The target is a single domain-containing protein from the obscura group.

Target sequence: MGFTPETEVSLNNYAHTAYPGRCVLDMEPSLVTLELGQGINLPNIPCVVLYCIGDGYGALHKCDHSKPPQSCRYGDFQKLDAAFPDCCQRKIICD

Starting minibinder: MSDISKEFIFNILKEIMKQGNEKLMKLFVKDFIRNGISAEEVEEFFKKQNDDDDDSFMGMFGRFLSIFKKKLKKK

This is the structural model for those sequences.
């Protein structure tokens, strides 16, 4: 039985002068570029989505893993292929 | 995989409202129109959020809804 944590959104400017109008996320070794209305799962972080909202502004979406059920902890992701936020679903490990 | 749901877009709007960023709010109206979201859907979503009760949040909601409806009529 999986548990789906709450999600978080961070709003930031991802503008870069080399790519006017695009959202640019500099994640070494790779550079992620997005146009208005595009979202992408980040390649190095499971279940994190950057959505470009225009003029270089973007919304970074993450799963909030800080509050597992009492006396339990989060295990593996259960639905990594699912769309955010469903990919946040985790196995619950209760010792 | 980049399948973006309407719930995802509403959560972005909620965060913009919490920050009180009117510039981003106006910019984000375009995304709502692009995604074919109705004024009723906006009202239903924010009706569910009322229990968290920030007066500034509700003020921003009213402003967003007003701008959104004007954009829909213009088209």
């Amino acid at each position: 039985m999986g548990f789906t944590p709450e999600t978080e959104v961070s709003l930031n400017n991802y503008a870069h002068t080399a790519y006017p109008g695009r959202c640019v996320l500099d994640m070494e070794p790779s550079l992620v570029t997005l146009e208005l209305g595009q979202g992408i799962n980040l390649p190095n972080i499971p279940c994190v989505v950057l959505y470009c909202i225009g003029d270089g502004y973007g919304a970074l979406h993450k799963c909030d893993h800080s509050k597992p059920p009492q006396s339990c902890r989060y295990g593996d992701f259960q639905k990594l292929d699912a769309a955010f936020p469903d990919c946040c679903q985790r196995k619950i490990i209760c010792d | 995989m980049s399948d973006i749901s309407k719930e995802f877009i509403f959560n972005i709007l909620k965060e913009i409202m919490k920050q009180g960023n009117e510039k981003l709010m106006k910019l984000f109206v375009k995304d709502f129109i692009r995604n074919g979201i109705s004024a009723e859907e906006v009202e239903e979503f924010f009706k569910k959020q009322n229990d968290d009760d920030d007066d500034s949040f509700m003020g921003m909601f009213g402003r967003f809804l007003s701008i959104f409806k004007k954009k829909l009529k213009k088209k």

All structures and outcomes here are computed predictions, not laboratory measurements.

## Mutant 1

What does F8R do to the binder's predicted affinity?

Result: It lowers it, so the starting design remains the baseline. Binder F8, in helix 1, rests against target V49, Y51, H61 and F84. Arginine's long, positive side chain may suit this largely aromatic patch poorly, though the mutant cannot be placed reliably.

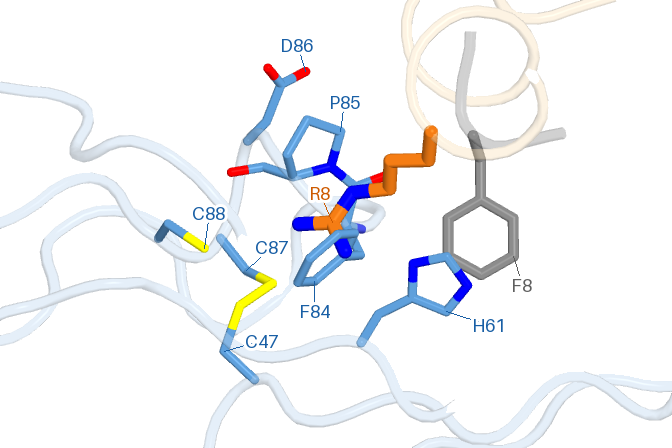
F8R is overlaid on the baseline's pose near target H61, F84 and P85, with the old side chain gray, the new one orange and target residues blue. Each close-up shows one of several predicted models, with close polar atoms joined by dashes; the description keeps to bonds found in a majority of the models.

## Mutant 2

Are I9A and E15Y good or bad news for binding?

Result: Bad news: predicted binding suffers. In helix 1, binder I9 only grazes target Y51, while binder E15 lies against target V9 and L11. With no dependable pose for the mutant, the contacts cannot explain the loss.

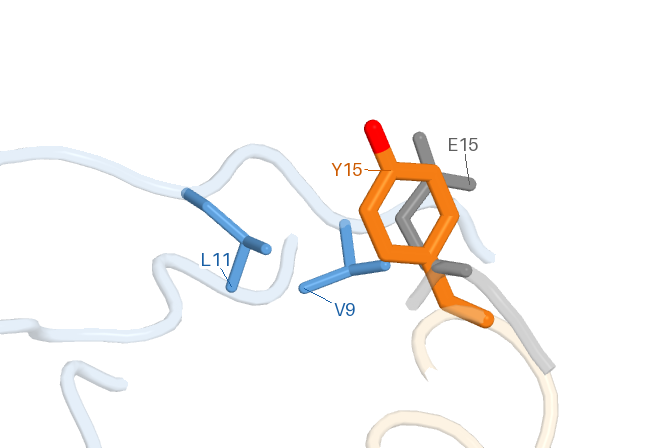
E15Y is shown beside target V9 and L11.

## Mutant 3

Is the mutant with M1Y and D31R predicted to bind more strongly?

Result: No, it appears weaker. Binder M1 has no lasting contact, whereas D31, in helix 2, meets target L36 and Y51. Arginine may be a poor match for these mostly nonpolar neighbors, but its placement is uncertain.

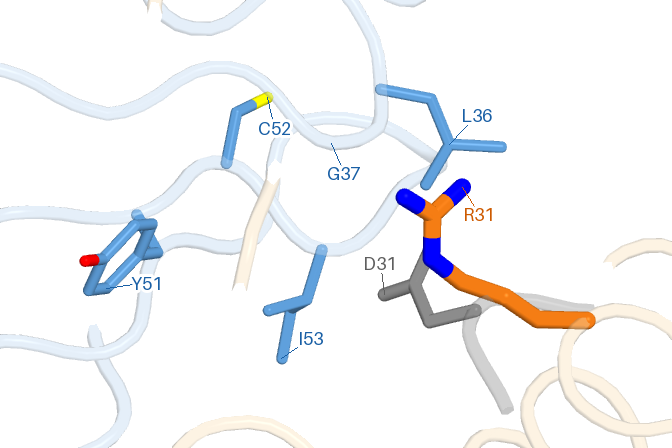
D31R is shown near target L36, Y51 and I53.

## Mutant 4

What do I12T and D31L do to predicted affinity?

Result: They raise it, and both enter the baseline. In helix 1, binder T12 keeps isoleucine's contacts with target I53 and A59, gives up Y51 and hydrogen-bonds to H61. Binder L31 keeps target L36 and trades Y51 for I53, plausibly suiting this greasy surface better than a charge. Either mutation could drive the gain. Elsewhere, binder I4 gains a backbone hydrogen bond with target G37.

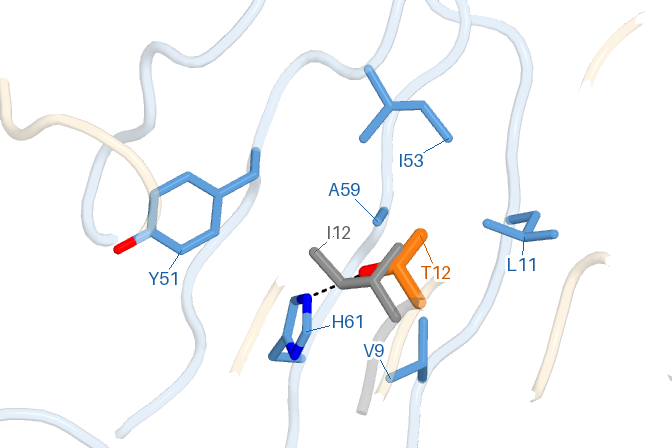
I12T is shown among target I53, A59 and H61.

## Mutant 5

Is T12F good or bad news for binding?

Result: Bad news: predicted binding falls sharply. Phenylalanine cannot supply threonine's hydrogen bond to target H61 and is probably too bulky beside target I53 and A59, where isoleucine also fits. No reliable pose emerges.

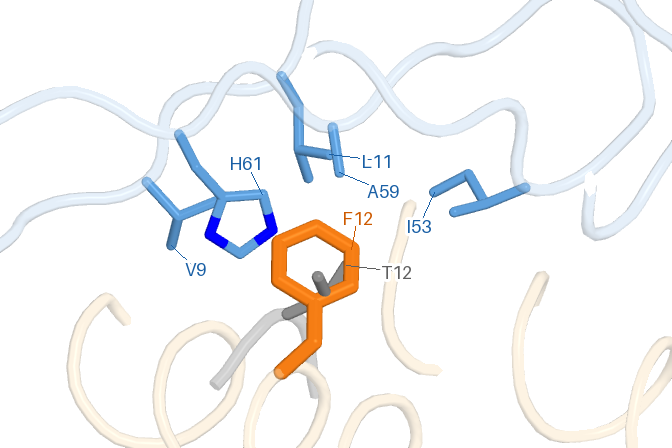
T12F is shown among target I53, A59 and H61.

## Mutant 6

Are D3Y and N21S predicted to strengthen binding?

Result: Yes, and both join the baseline. In the binder's opening loop, D3 only brushes the target. Y3 lies against target E35, G37 and Q38 and hydrogen-bonds to E35 and Q38. Binder position 21 makes no steady contact either way, so tyrosine's reach and polar tip are the likelier explanation.

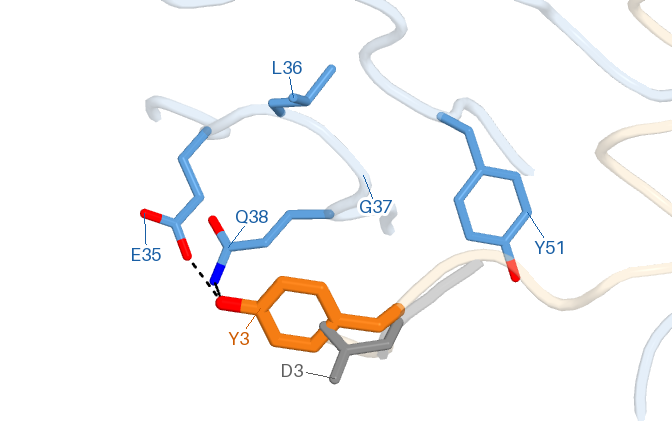
D3Y is shown near target E35, G37 and Q38.

## Mutant 7

What do F8H, I16N and L27Q do to predicted affinity?

Result: They lower it greatly. In the baseline, binder F8 occupies the aromatic patch, I16 meets target L11, and L27 covers target G54 and D55. Making them all polar probably weakens packing along both helices, though the new pose is unresolved.

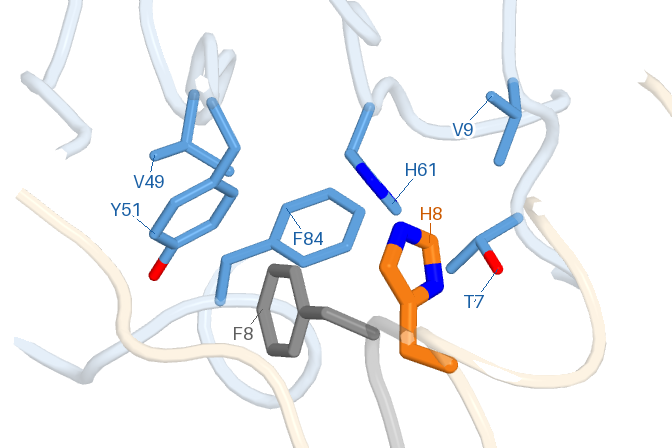
F8H is overlaid on the baseline's pose near target Y51, H61 and F84.

## Mutant 8

Are Y3T, L27N and F28S good or bad news for binding?

Result: Bad news: modelled binding weakens. Binder T3 loses tyrosine's hydrogen bonds to target E35 and Q38. In helix 2, binder N27 merely skims target G54 and D55, and S28 loses phenylalanine's contact with target I53. Any of these smaller or more polar replacements could be responsible.

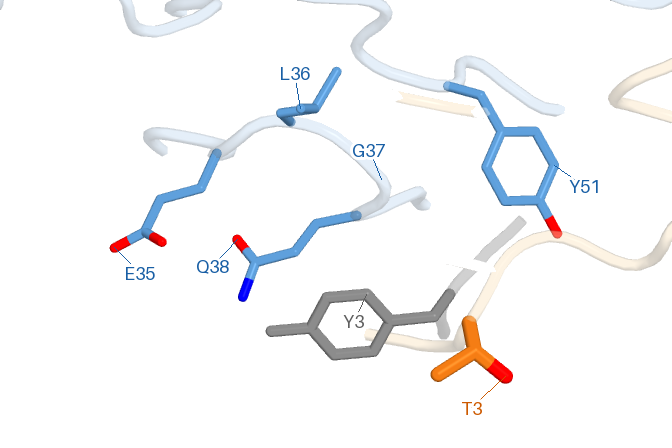
Y3T is shown near target E35, G37 and Q38.

## Mutant 9

Are I4L, N11Q and R34K predicted to strengthen binding?

Result: No, it appears weaker. Binder L4 still meets target G37 and Y51, Q11 stays peripheral, and K34 keeps the hydrogen bond to target L36's backbone while adding packing. The cost may be indirect, since binder Y3, next to L4, loses its hydrogen bonds to target E35 and Q38.

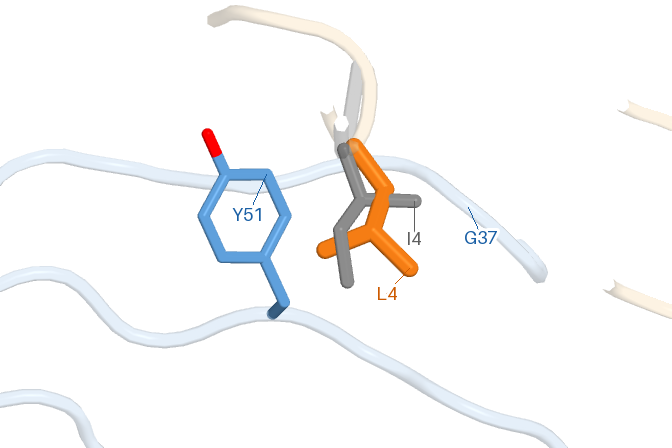
I4L is shown beside target G37 and Y51.

## Mutant 10

What does L27I do to predicted affinity?

Result: It raises it, giving a new baseline. Binder I27 keeps leucine's contacts with target G54 and D55 and adds Y57. The two side chains are the same size, so branching nearer the backbone probably fits this surface better.

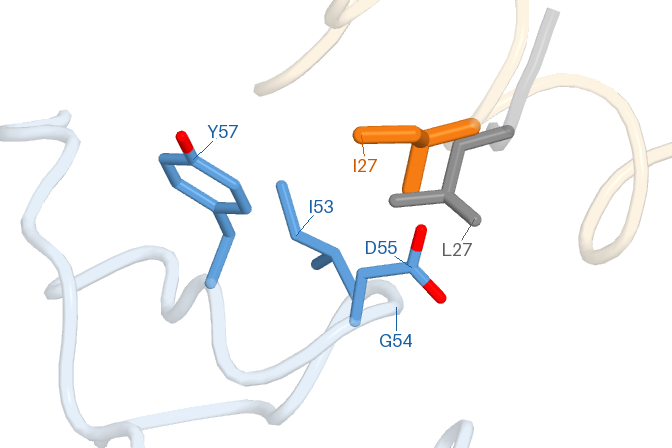
L27I is shown near target G54, D55 and Y57.

## Mutant 11

Are I4L, L24M and I27G good or bad news for binding?

Result: Bad news: predicted binding drops steeply. Binder G27 has no side chain to cover target G54, D55 and Y57, and may loosen helix 2. Binder L4 loses the backbone bond to target G37. Binder M24 reaches target L11 as well as Y57, apparently without compensating.

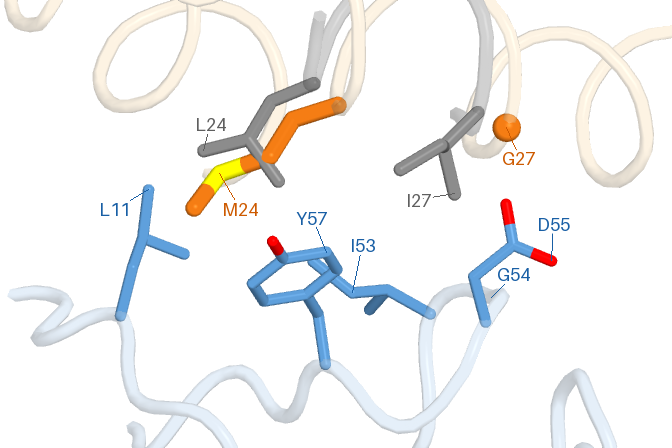
I27G and L24M are shown near target L11, D55 and Y57.

## Mutant 12

Is the mutant with S2R, I4M and I27V predicted to bind more strongly?

Result: No, it appears weaker. Binder R2 adds a hydrogen bond to target Y51, and binder M4 reaches target I53. However, the shorter V27 loses target Y57, and binder F8 loses target V49. These losses may outweigh the additions.

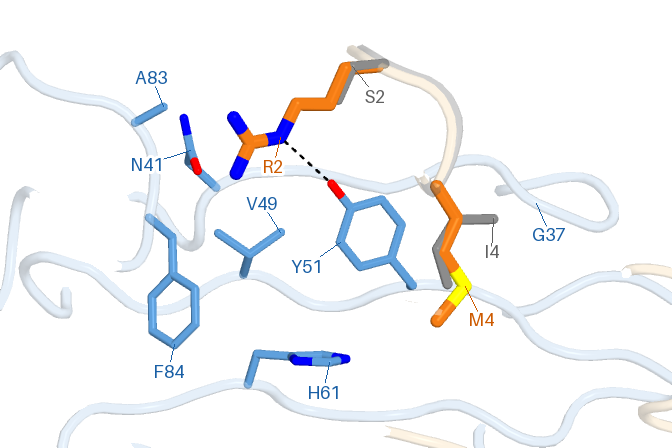
S2R and I4M are shown near target G37, V49 and Y51.

## Mutant 13

What do Y3D, M25K and F28L do to predicted affinity?

Result: They lower it greatly. Binder D3 forfeits the hydrogen bonds to target E35 and Q38, and its charge may repel E35. Binder L28 scarcely reaches target I53, where the larger phenylalanine rests. Binder position 25 has no steady contact before or after.

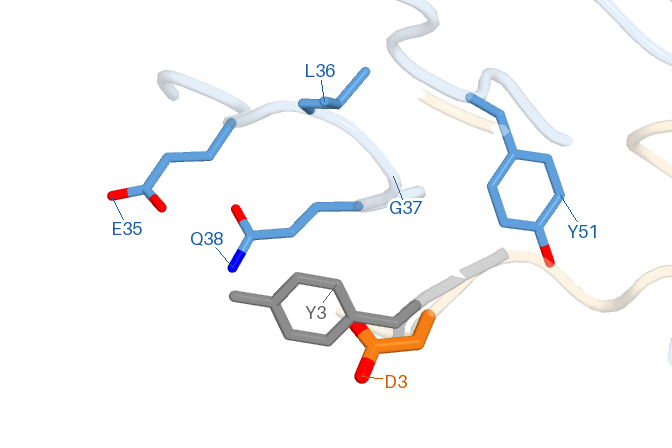
Y3D is shown near target E35, G37 and Q38.

## Mutant 14

Are M1Q, S2L and K71V good or bad news for binding?

Result: Good news: predicted binding rises, and all three enter the baseline. Binder L2 keeps serine's backbone bond to target G39 and adds packing against G39, I40 and Y51, a plausible source of the gain. Binder Q1 gives up methionine's contact with target L34, and binder position 71 stays off the interface.

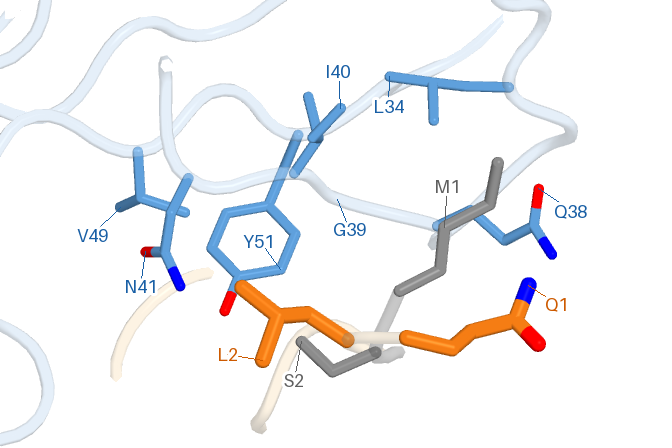
S2L and M1Q are shown near target L34, G39, I40 and Y51.

## Mutant 15

Are L2A and I16T predicted to strengthen binding?

Result: No, it appears far weaker. Both shrink a nonpolar side chain, probably costing binder position 2 its packing against target I40 and Y51, and position 16 its hold on target L11. The pose is too uncertain to confirm this.

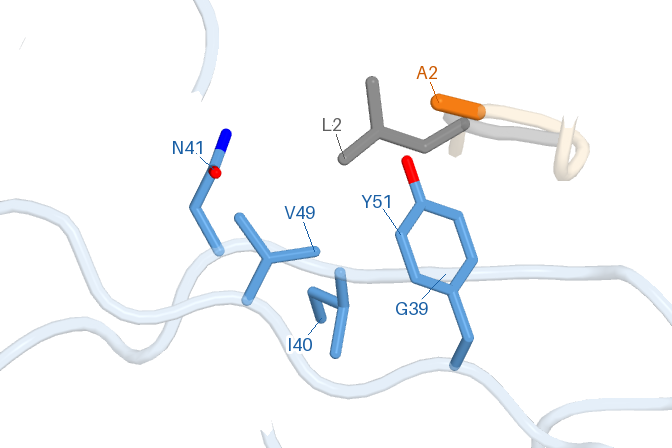
L2A is shown near target G39, I40 and Y51.

## Mutant 16

What does G62K do to predicted affinity?

Result: Nothing meaningful, and the baseline keeps glycine. Binder position 62 sits in helix 4, where neither residue engages the target.

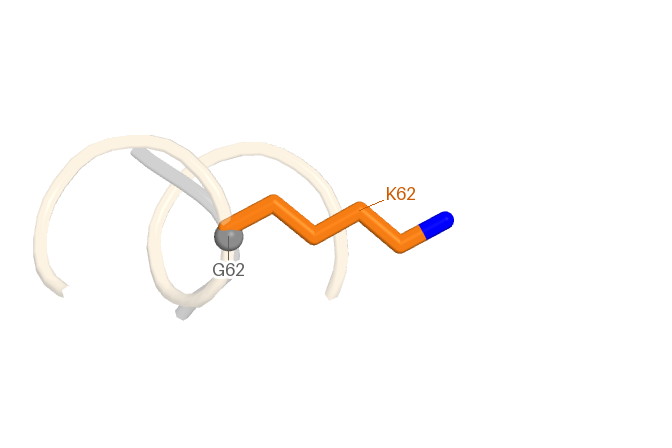
G62K is shown with no target residue close enough to draw.

## Mutant 17

Are F8D and I16L good or bad news for binding?

Result: Neutral news: predicted binding holds steady, and neither is kept. Binder D8 loses target F84 but still meets Y51 and H61, and a new hydrogen bond to Y51 may compensate. Binder L16 preserves the nonpolar contact with target L11.

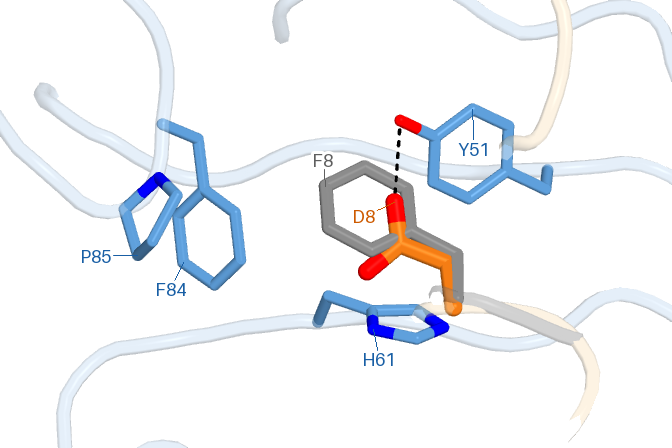
F8D is shown near target Y51, H61 and F84.

## Mutant 18

Are N11E, R34K and K75Q predicted to strengthen binding?

Result: Yes, and all three are kept. Binder K34 retains packing against target L36 and makes a hydrogen bond to its backbone that R34 lacks in this baseline. Binder position 11 still only grazes target V9 and H61, and position 75 makes no steady contact. The bond may help, but R34K also appears in the unsuccessful mutant 9, so credit is uncertain.

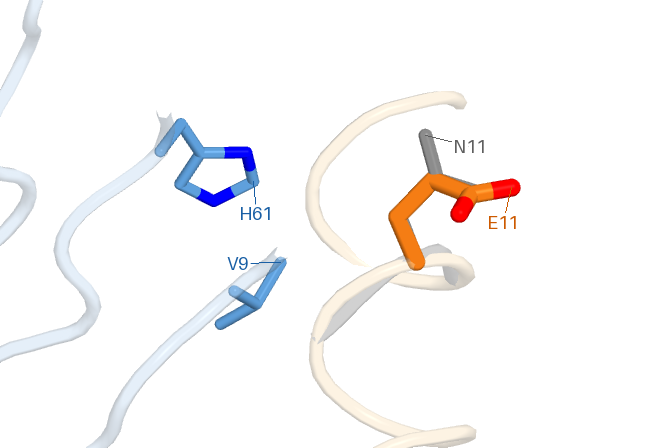
N11E is shown near target V9 and H61.

## The resulting design

Mutant 18 is the best overall and is predicted to bind far better than the start. It carries M1Q, S2L, D3Y, N11E, I12T, N21S, L27I, D31L, R34K, K71V and K75Q.

Final sequence: QLYISKEFIFETLKEIMKQGSEKLMKIFVKLFIKNGISAEEVEEFFKKQNDDDDDSFMGMFGRFLSIFKKVLKKQ

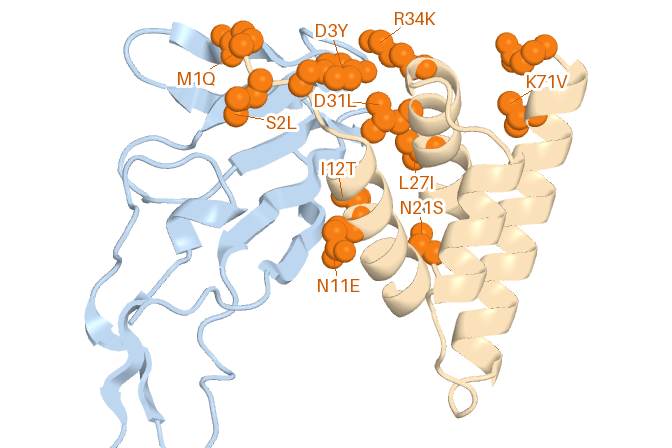
The final complex shows the target in pale blue and the binder in pale orange, with side chains changed from the start as orange spheres.

## What this target wants

In the binder's opening loop, the predictions favor L2, Y3 and I4, with backbone hydrogen bonds to target G39 and G37. In helix 1, they favor small, polar T12 beside target H61, and F8 against target Y51, H61, F84 and P85, although F8D is tolerated alongside I16L. Position 16 appears best kept nonpolar.

In helix 2, they favor hydrophobic L24, I27, F28 and L31 across target L36, I53 and Y57, with the clearest evidence for I27. Lysines border this patch: binder K23 hydrogen-bonds to target Y57, K30 forms a salt bridge with target D55, and K34 bonds to target L36's backbone.

The predictions disfavor arginine at binder position 8 and phenylalanine at 12. Less directly, combined mutations argue against arginine at 31, replacing I4, and smaller or more polar side chains at 2, 3, 16, 27 and 28.